Scientist: Our target is a Pseudomonas protein containing a domain of the LasR-specific antiactivator QslA.

Its sequence is: MADTPTPQQYYETLTGRCWLDDVREWRRLQAEAQAAADHYLACPDDFGTPERERLEREWRTINERAGAFWQRMWGNLDRQ

The starting nanobody is: QVQLVESGGGLVQAGGSLRLSCAASGLTSSIYAMAWFRRAPGKEREFVAAIRWSDGGTYYADSVKGRFTISRDHAKNTVSLQMNSLRPEDTAVYYCAASSLDLPLVLKVEEGYQYWGQGTRVTVSA

Backbone model:
């Protein structure tokens, strides 16, 4: 009987990677990015000031690292 | 490379309305879905709404159905969330997310989204 695959079944079939391990690492990176974003959102300084710009760069660096990990998870689905 | 910037957050009284916007820039042709998630104080981030590029389909968490509307403006690469009948429970940081996957199985989960904004804070006072 053909069933709709779960995200885990789909992911592991297509990528050969462990869904639970990758999701755990991705969630860890997201938590780090959320913490950096919280610092940015809590900053009392006006936009454009040095401290606000520094907090934005800090968040962006972490956020881009998380996006790169996501790309390693899903980026090869379109292979020929 | 896609950058997402949320705007429109703020303080609003219960029963009021607020419209959030998310502007996408960069390699936006790679986007196949966009969504809103939110994180309330002391809770994990949860799905709110998504819109799929291929068929324009919209998806909502049960807690917001009938009150929130997600919409897309192709000309401006912008996705909006119209929030009506706001409740104190809607207080959260709202995050815009975008996916390069056209895969319905993961539209409502964080793991389906590659690109994230930094969030915009919404406070609904009693």
């Amino acid at each position: 009987m053909a069933d709709t695959p779960t995200p885990q079944q789909y992911y592991e079939t297509l990528t050969g990677r462990c869904w639970l391990d990758d999701v755990r690492e991705w969630r860890r990176l997201q938590a780090e990015a959320q913490a950096a974003a919280d610092h940015y959102l809590a900053c009392p300084d006006d936009f454009g000031t040095p401290e606000r710009e520094r907090l934005e760069r800090e968040w962006r660096t972490i956020n881009e690292r998380a996006g790169a990990f996501w790309q390693r998870m899903w980026g090869n689905l379109d292979r020929q | 490379q896609v950058q997402l910037v949320e705007s429109g957050g703020g303080l609003v009284q219960a029963g009021g309305s607020l419209r959030l916007s998310c502007a996408a820039s960069g390699l936006t042709s790679s986007i196949y879905a966009m969504a809103w998630f939110r994180r309330a104080p002391g809770k994990e981030r949860e799905f709110v709404a998504a819109i799929r590029w291929s068929d324009g389909g919209t998806y909502y968490a049960d807690s917001v159905k009938g009150r929130f509307t997600i919409s897309r403006d192709h000309a401006k690469n912008t996705v909006s969330l119209q929030m009506n009948s706001l409740r104190p429970e809607d207080t959260a940081v709202y995050y815009c997310a975008a996916s390069s996957l056209d895969l319905p199985l993961v539209l409502k989960v964080e793991e389906g989204y590659q690109y994230w904004g930094q969030g915009t804070r919404v406070t609904v006072s009693a």

Numbering runs sequentially along each chain. Where is the site?

Colleague: It is a mostly helical surface. The nanobody's CDR3 loop covers target Tyr10, Trp19, Trp26, Trp70 and Trp74, while its framework meets target residues including Gln34, Asp38 and Tyr40. All structures and binding changes here are computed predictions, not measurements.

Scientist: The start is our working design, then. What does the CDR3 replacement L105F do?

Colleague: Binder Leu105 rests against target Pro5 and Tyr10. The mutant ranks lower. It has no reliable predicted pose, so its contacts are unknown, but a rigid ring may fit here less well than leucine.

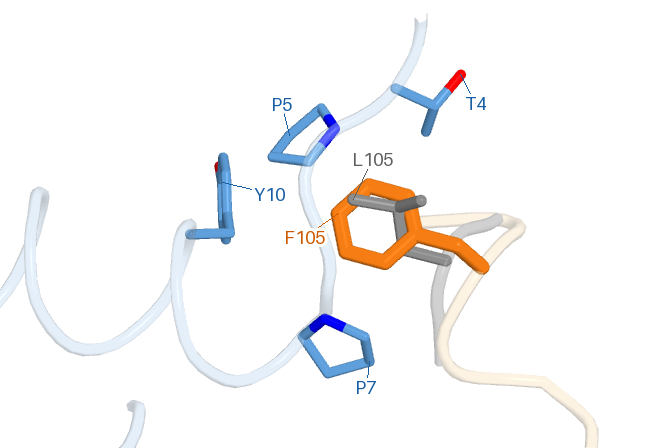
L105F beside target Pro5, Pro7 and Tyr10, with the old side chain gray, the new one orange and target residues blue. Dashes in these pictures mark polar contacts in a single prediction; the text counts only contacts that most of the models share.

Scientist: What about E111R+Q114V?

Colleague: In CDR3, Glu111 touches target Trp19, Val23 and Trp26, forms a salt bridge with Arg27, and makes backbone hydrogen bonds with Trp70 and Trp74. Binder Gln114 lies against target Trp70 and hydrogen-bonds to Gln71. This pair ranks lower, with no dependable pose. Arginine might repel target Arg27, though either replacement could be responsible.

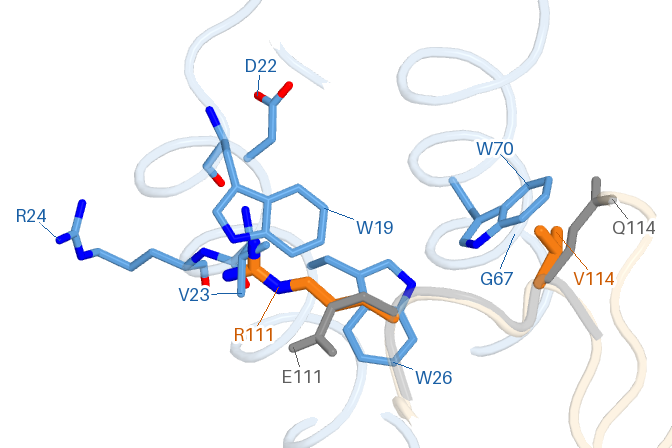
E111R+Q114V laid onto the working design's pose, near target Trp19, Val23, Trp26 and Trp70.

Scientist: And L101M+Y113R, also in CDR3?

Colleague: Leu101 contacts target Trp70 and Trp74, while Tyr113 grazes target Trp26 and Trp70. The ranking drops, and the placement is uncertain. A flexible methionine and a charged arginine may suit those rings poorly.

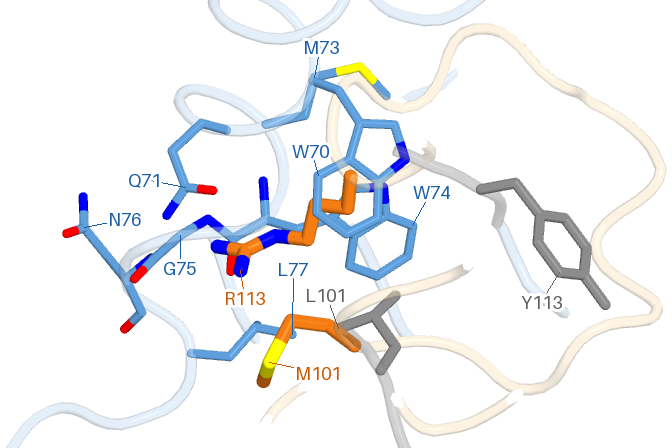
L101M+Y113R superimposed on the working design's pose, with target Trp70, Gln71 and Trp74.

Scientist: How does Q114F fare alone?

Colleague: It replaces the glutamine that meets target Trp70 and Gln71, and it ranks lower. The new contacts are unclear, but phenylalanine's side chain cannot make that hydrogen bond to Gln71, which may matter.

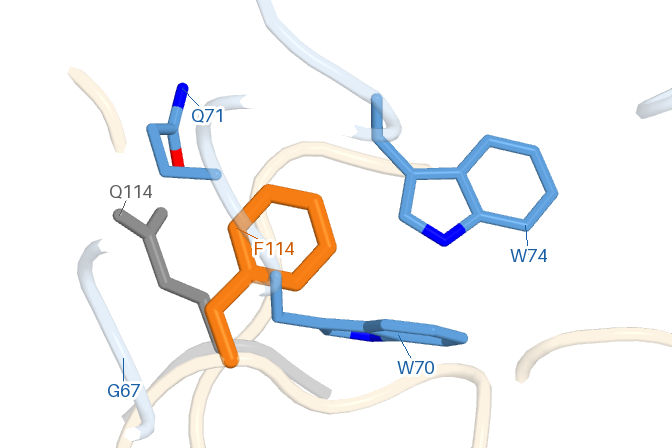
Q114F with target Gly67, Trp70 and Gln71.

Scientist: What happens with S99R+L105R?

Colleague: CDR3's Ser99 only brushes target Trp70, and Leu105 sits on target Pro5 and Tyr10. This mutant falls below the working design and cannot be placed reliably. Two long, charged side chains may be unwelcome beside largely nonpolar rings.

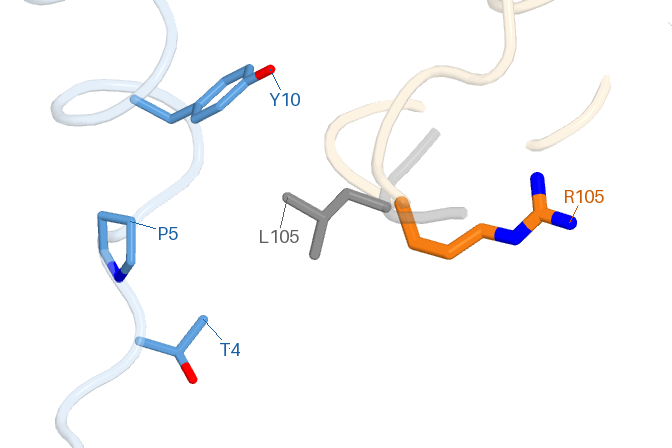
L105R with target Thr4, Pro5 and Tyr10.

Scientist: Suppose two CDR3 leucines change, in L101A+L103N?

Colleague: Both touch target Trp74, with Leu101 also reaching target Trp70 and Leu103 target Tyr10. Together the replacements rank lower. Lost hydrophobic contact is plausible, but there is no trustworthy pose, and their effects cannot be separated.

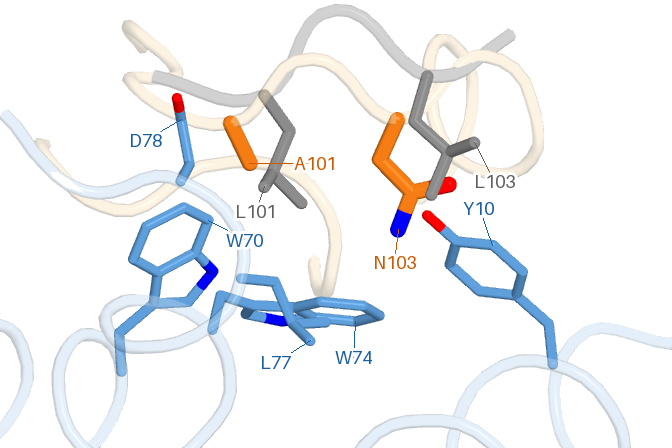
L101A+L103N with target Tyr10, Trp70 and Trp74.

Scientist: What about Y113H?

Colleague: Binder Tyr113 makes only glancing contact with target Trp26 and Trp70. Histidine ranks lower, without a settled pose. Such slight contacts don't explain it; perhaps tyrosine supports the loop's shape.

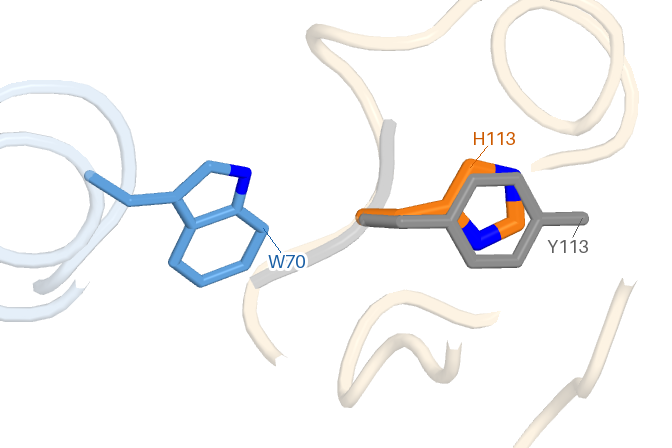
Y113H beside target Trp70.

Scientist: And two aromatics, E111W+Q114F?

Colleague: The original side chains pair with target Arg27 and Gln71, respectively, amid tryptophans. The mutant ranks lower, its geometry unresolved. Losing both polar links may hurt, though Q114F already lowers the ranking alone.

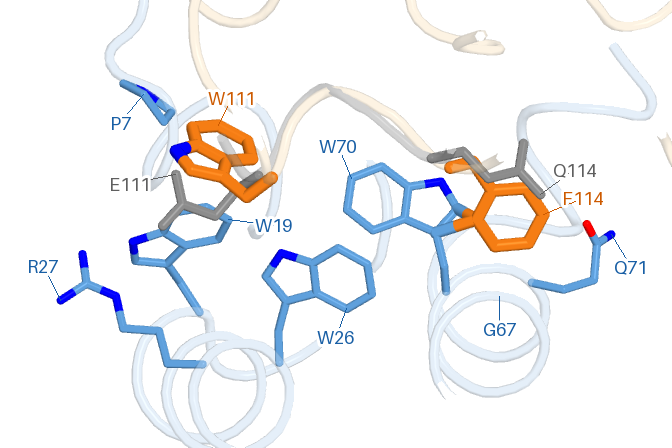
E111W+Q114F with target Trp19, Trp26, Arg27, Trp70 and Gln71.

Scientist: How does Q114Y compare with the working design?

Colleague: Again the glutamine against target Trp70 and Gln71 goes. Tyrosine ranks lower and leaves the pose in doubt. Its hydroxyl can hydrogen-bond, but probably not from where glutamine's amide sits.

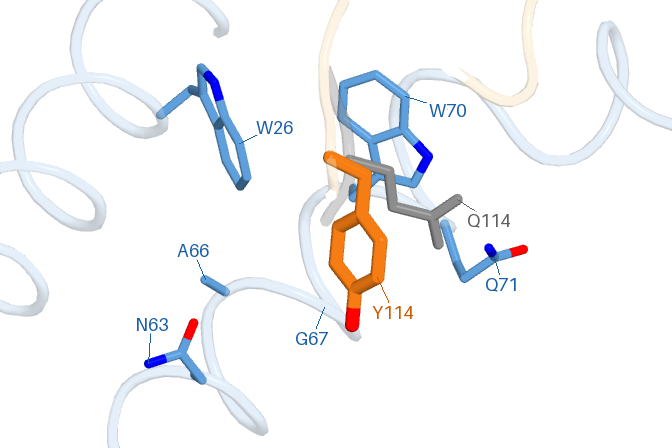
Q114Y with target Asn63, Gly67, Trp70 and Gln71.

Scientist: What does E111H do by itself?

Colleague: Binder Glu111 nestles among target Trp19, Val23 and Trp26 while pairing with Arg27. The result is a lower rank. No new contacts can be trusted, but removing the negative charge opposite that arginine is a likely cost.

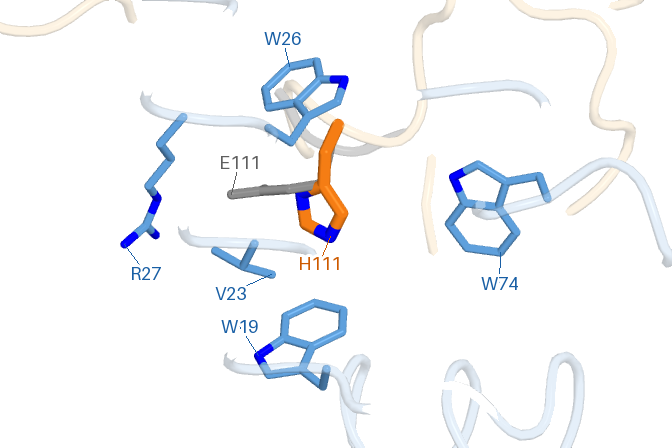
E111H with target Trp19, Val23, Trp26 and Arg27.

Scientist: And K108S+Q114P?

Colleague: In CDR3, Lys108 has no lasting target contact, whereas Gln114 meets target Trp70 and Gln71. The combination ranks lower, with no clear placement. Proline removes the side-chain amide and may distort the loop; serine's share is unknown.

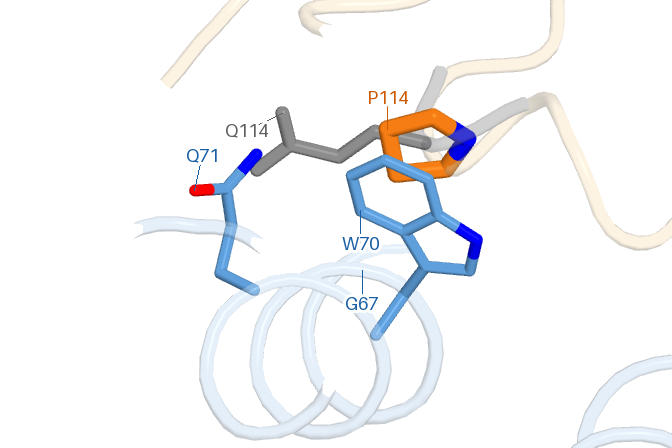
Q114P with target Gly67, Trp70 and Gln71.

Scientist: What comes of S100I?

Colleague: Ser100, in CDR3, just skims target Trp70. Isoleucine lowers the ranking. With the pose uncertain, contacts offer no explanation, although a branched side chain might crowd the loop.

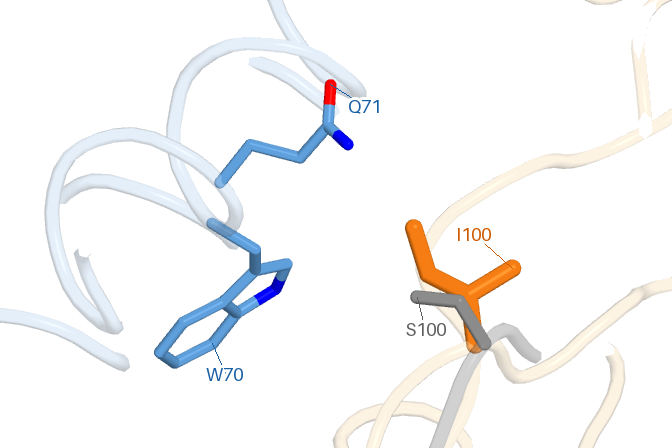
S100I near target Trp70 and Gln71.

Scientist: How about Q114L?

Colleague: This puts a nonpolar residue of similar size where glutamine meets target Trp70 and Gln71. It ranks lower and lacks a credible pose. Taken with the other replacements here, that suggests both glutamine's shape and its hydrogen bonding matter.

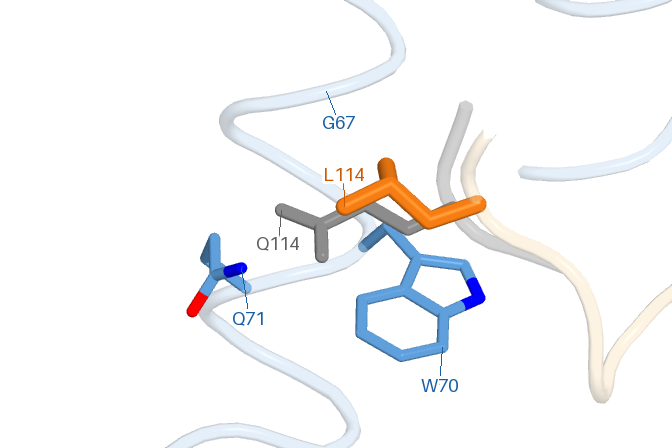
Q114L with target Gly67, Trp70 and Gln71.

Scientist: And V109L?

Colleague: CDR3's Val109 makes no consistent contact with the target. The mutant ranks higher and becomes the working design. Leu109 now touches target Pro7, so the extra carbon probably supplies enough reach for a hydrophobic contact with the proline ring.

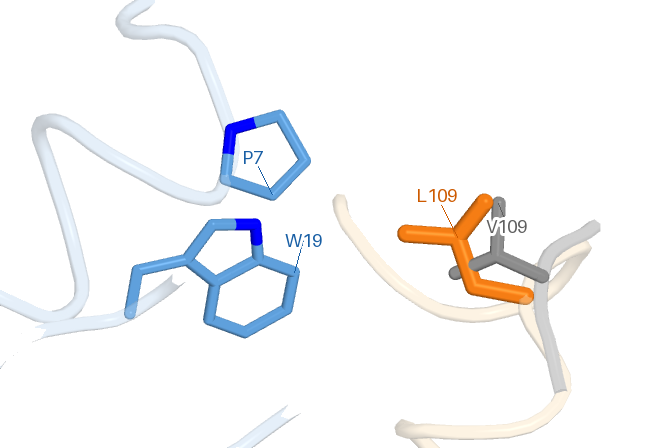
V109L with target Pro7 and Trp19.

Scientist: With Leu109 kept, what does E110L do?

Colleague: In this design, CDR3's Glu110 lightly touches target Trp26. The rank is about the same, so glutamate stays. Leu110 makes a backbone hydrogen bond with target Trp26, but framework Arg45 loses its packing against target Gln34, and framework Trp116 its packing against target Trp26. The gain and losses may cancel.

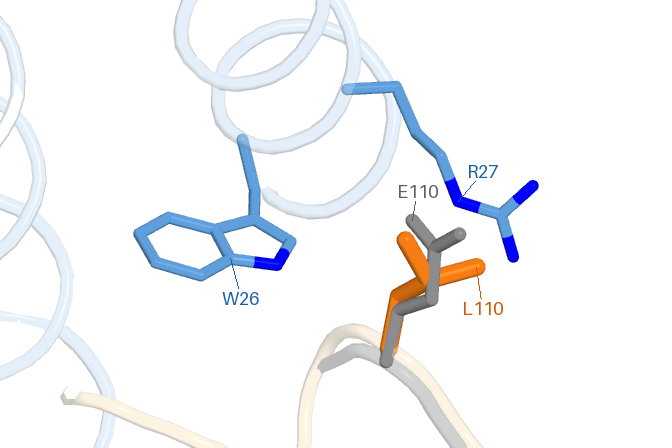
E110L with target Trp26 and Arg27.

Scientist: What about L103G+V106F?

Colleague: In the working design's CDR3, Leu103 lies against target Tyr10 and Trp74, and Val106 against target Pro7 and Trp74. This mutant ranks far higher, and both replacements are kept. Gly103 has no persistent contact, while Phe106 spans target Pro7, Tyr10, Trp19 and Trp74. Elsewhere, binder Leu105 leaves target Pro5, and binder Glu111 loses its backbone hydrogen bond to target Trp74. The phenyl ring probably fills an aromatic hollow, perhaps with glycine making room, but neither replacement appears alone, so the credit belongs to the pair.

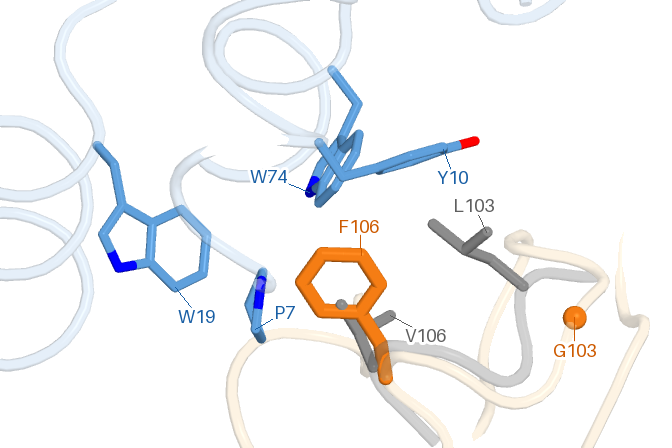
L103G+V106F with target Pro7, Tyr10, Trp19 and Trp74.

Scientist: Which design is best overall?

Colleague: The one carrying L103G+V106F+V109L. It ranks far higher than the start, and its interface is predicted with moderate confidence.

Its sequence is: QVQLVESGGGLVQAGGSLRLSCAASGLTSSIYAMAWFRRAPGKEREFVAAIRWSDGGTYYADSVKGRFTISRDHAKNTVSLQMNSLRPEDTAVYYCAASSLDGPLFLKLEEGYQYWGQGTRVTVSA

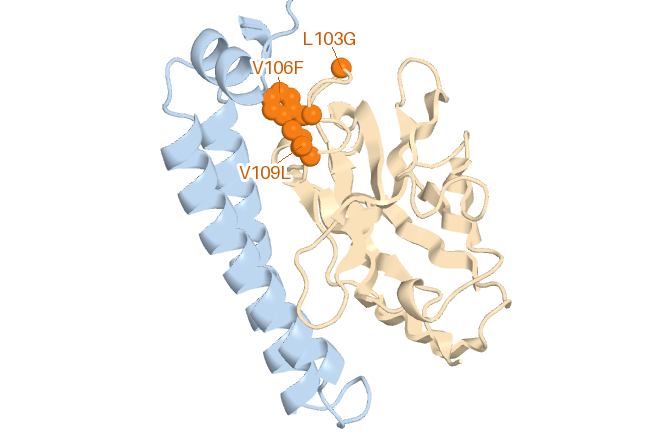
The whole final complex, with the target pale blue, the binder pale orange and side chains that differ from the start as orange spheres.

Scientist: So what does this target want from a binder?

Colleague: The predictions favor hydrophobic CDR3 side chains fitted to the target's rings. That means Phe106, accompanied by Gly103, among target Pro7, Tyr10, Trp19 and Trp74, with binder Leu109 reaching Pro7 and binder Leu101 and Leu105 retained. They also favor two polar partners: acidic Glu111 for target Arg27, and the amide of Gln114 for target Gln71.

In the modelled framework, Arg39 pairs with target Asp38, Arg45 hydrogen-bonds to target Gln30, and Trp116 rests on target Trp26, though no mutant tests those positions.

The rankings argue against swapping binder Glu111 or Gln114 for aromatic or nonpolar residues, enlarging Leu105 or Ser100, or replacing Tyr113 merely because it hardly touches the target. Added bulk seems useful only where a nonpolar surface is within reach and there is room to meet it.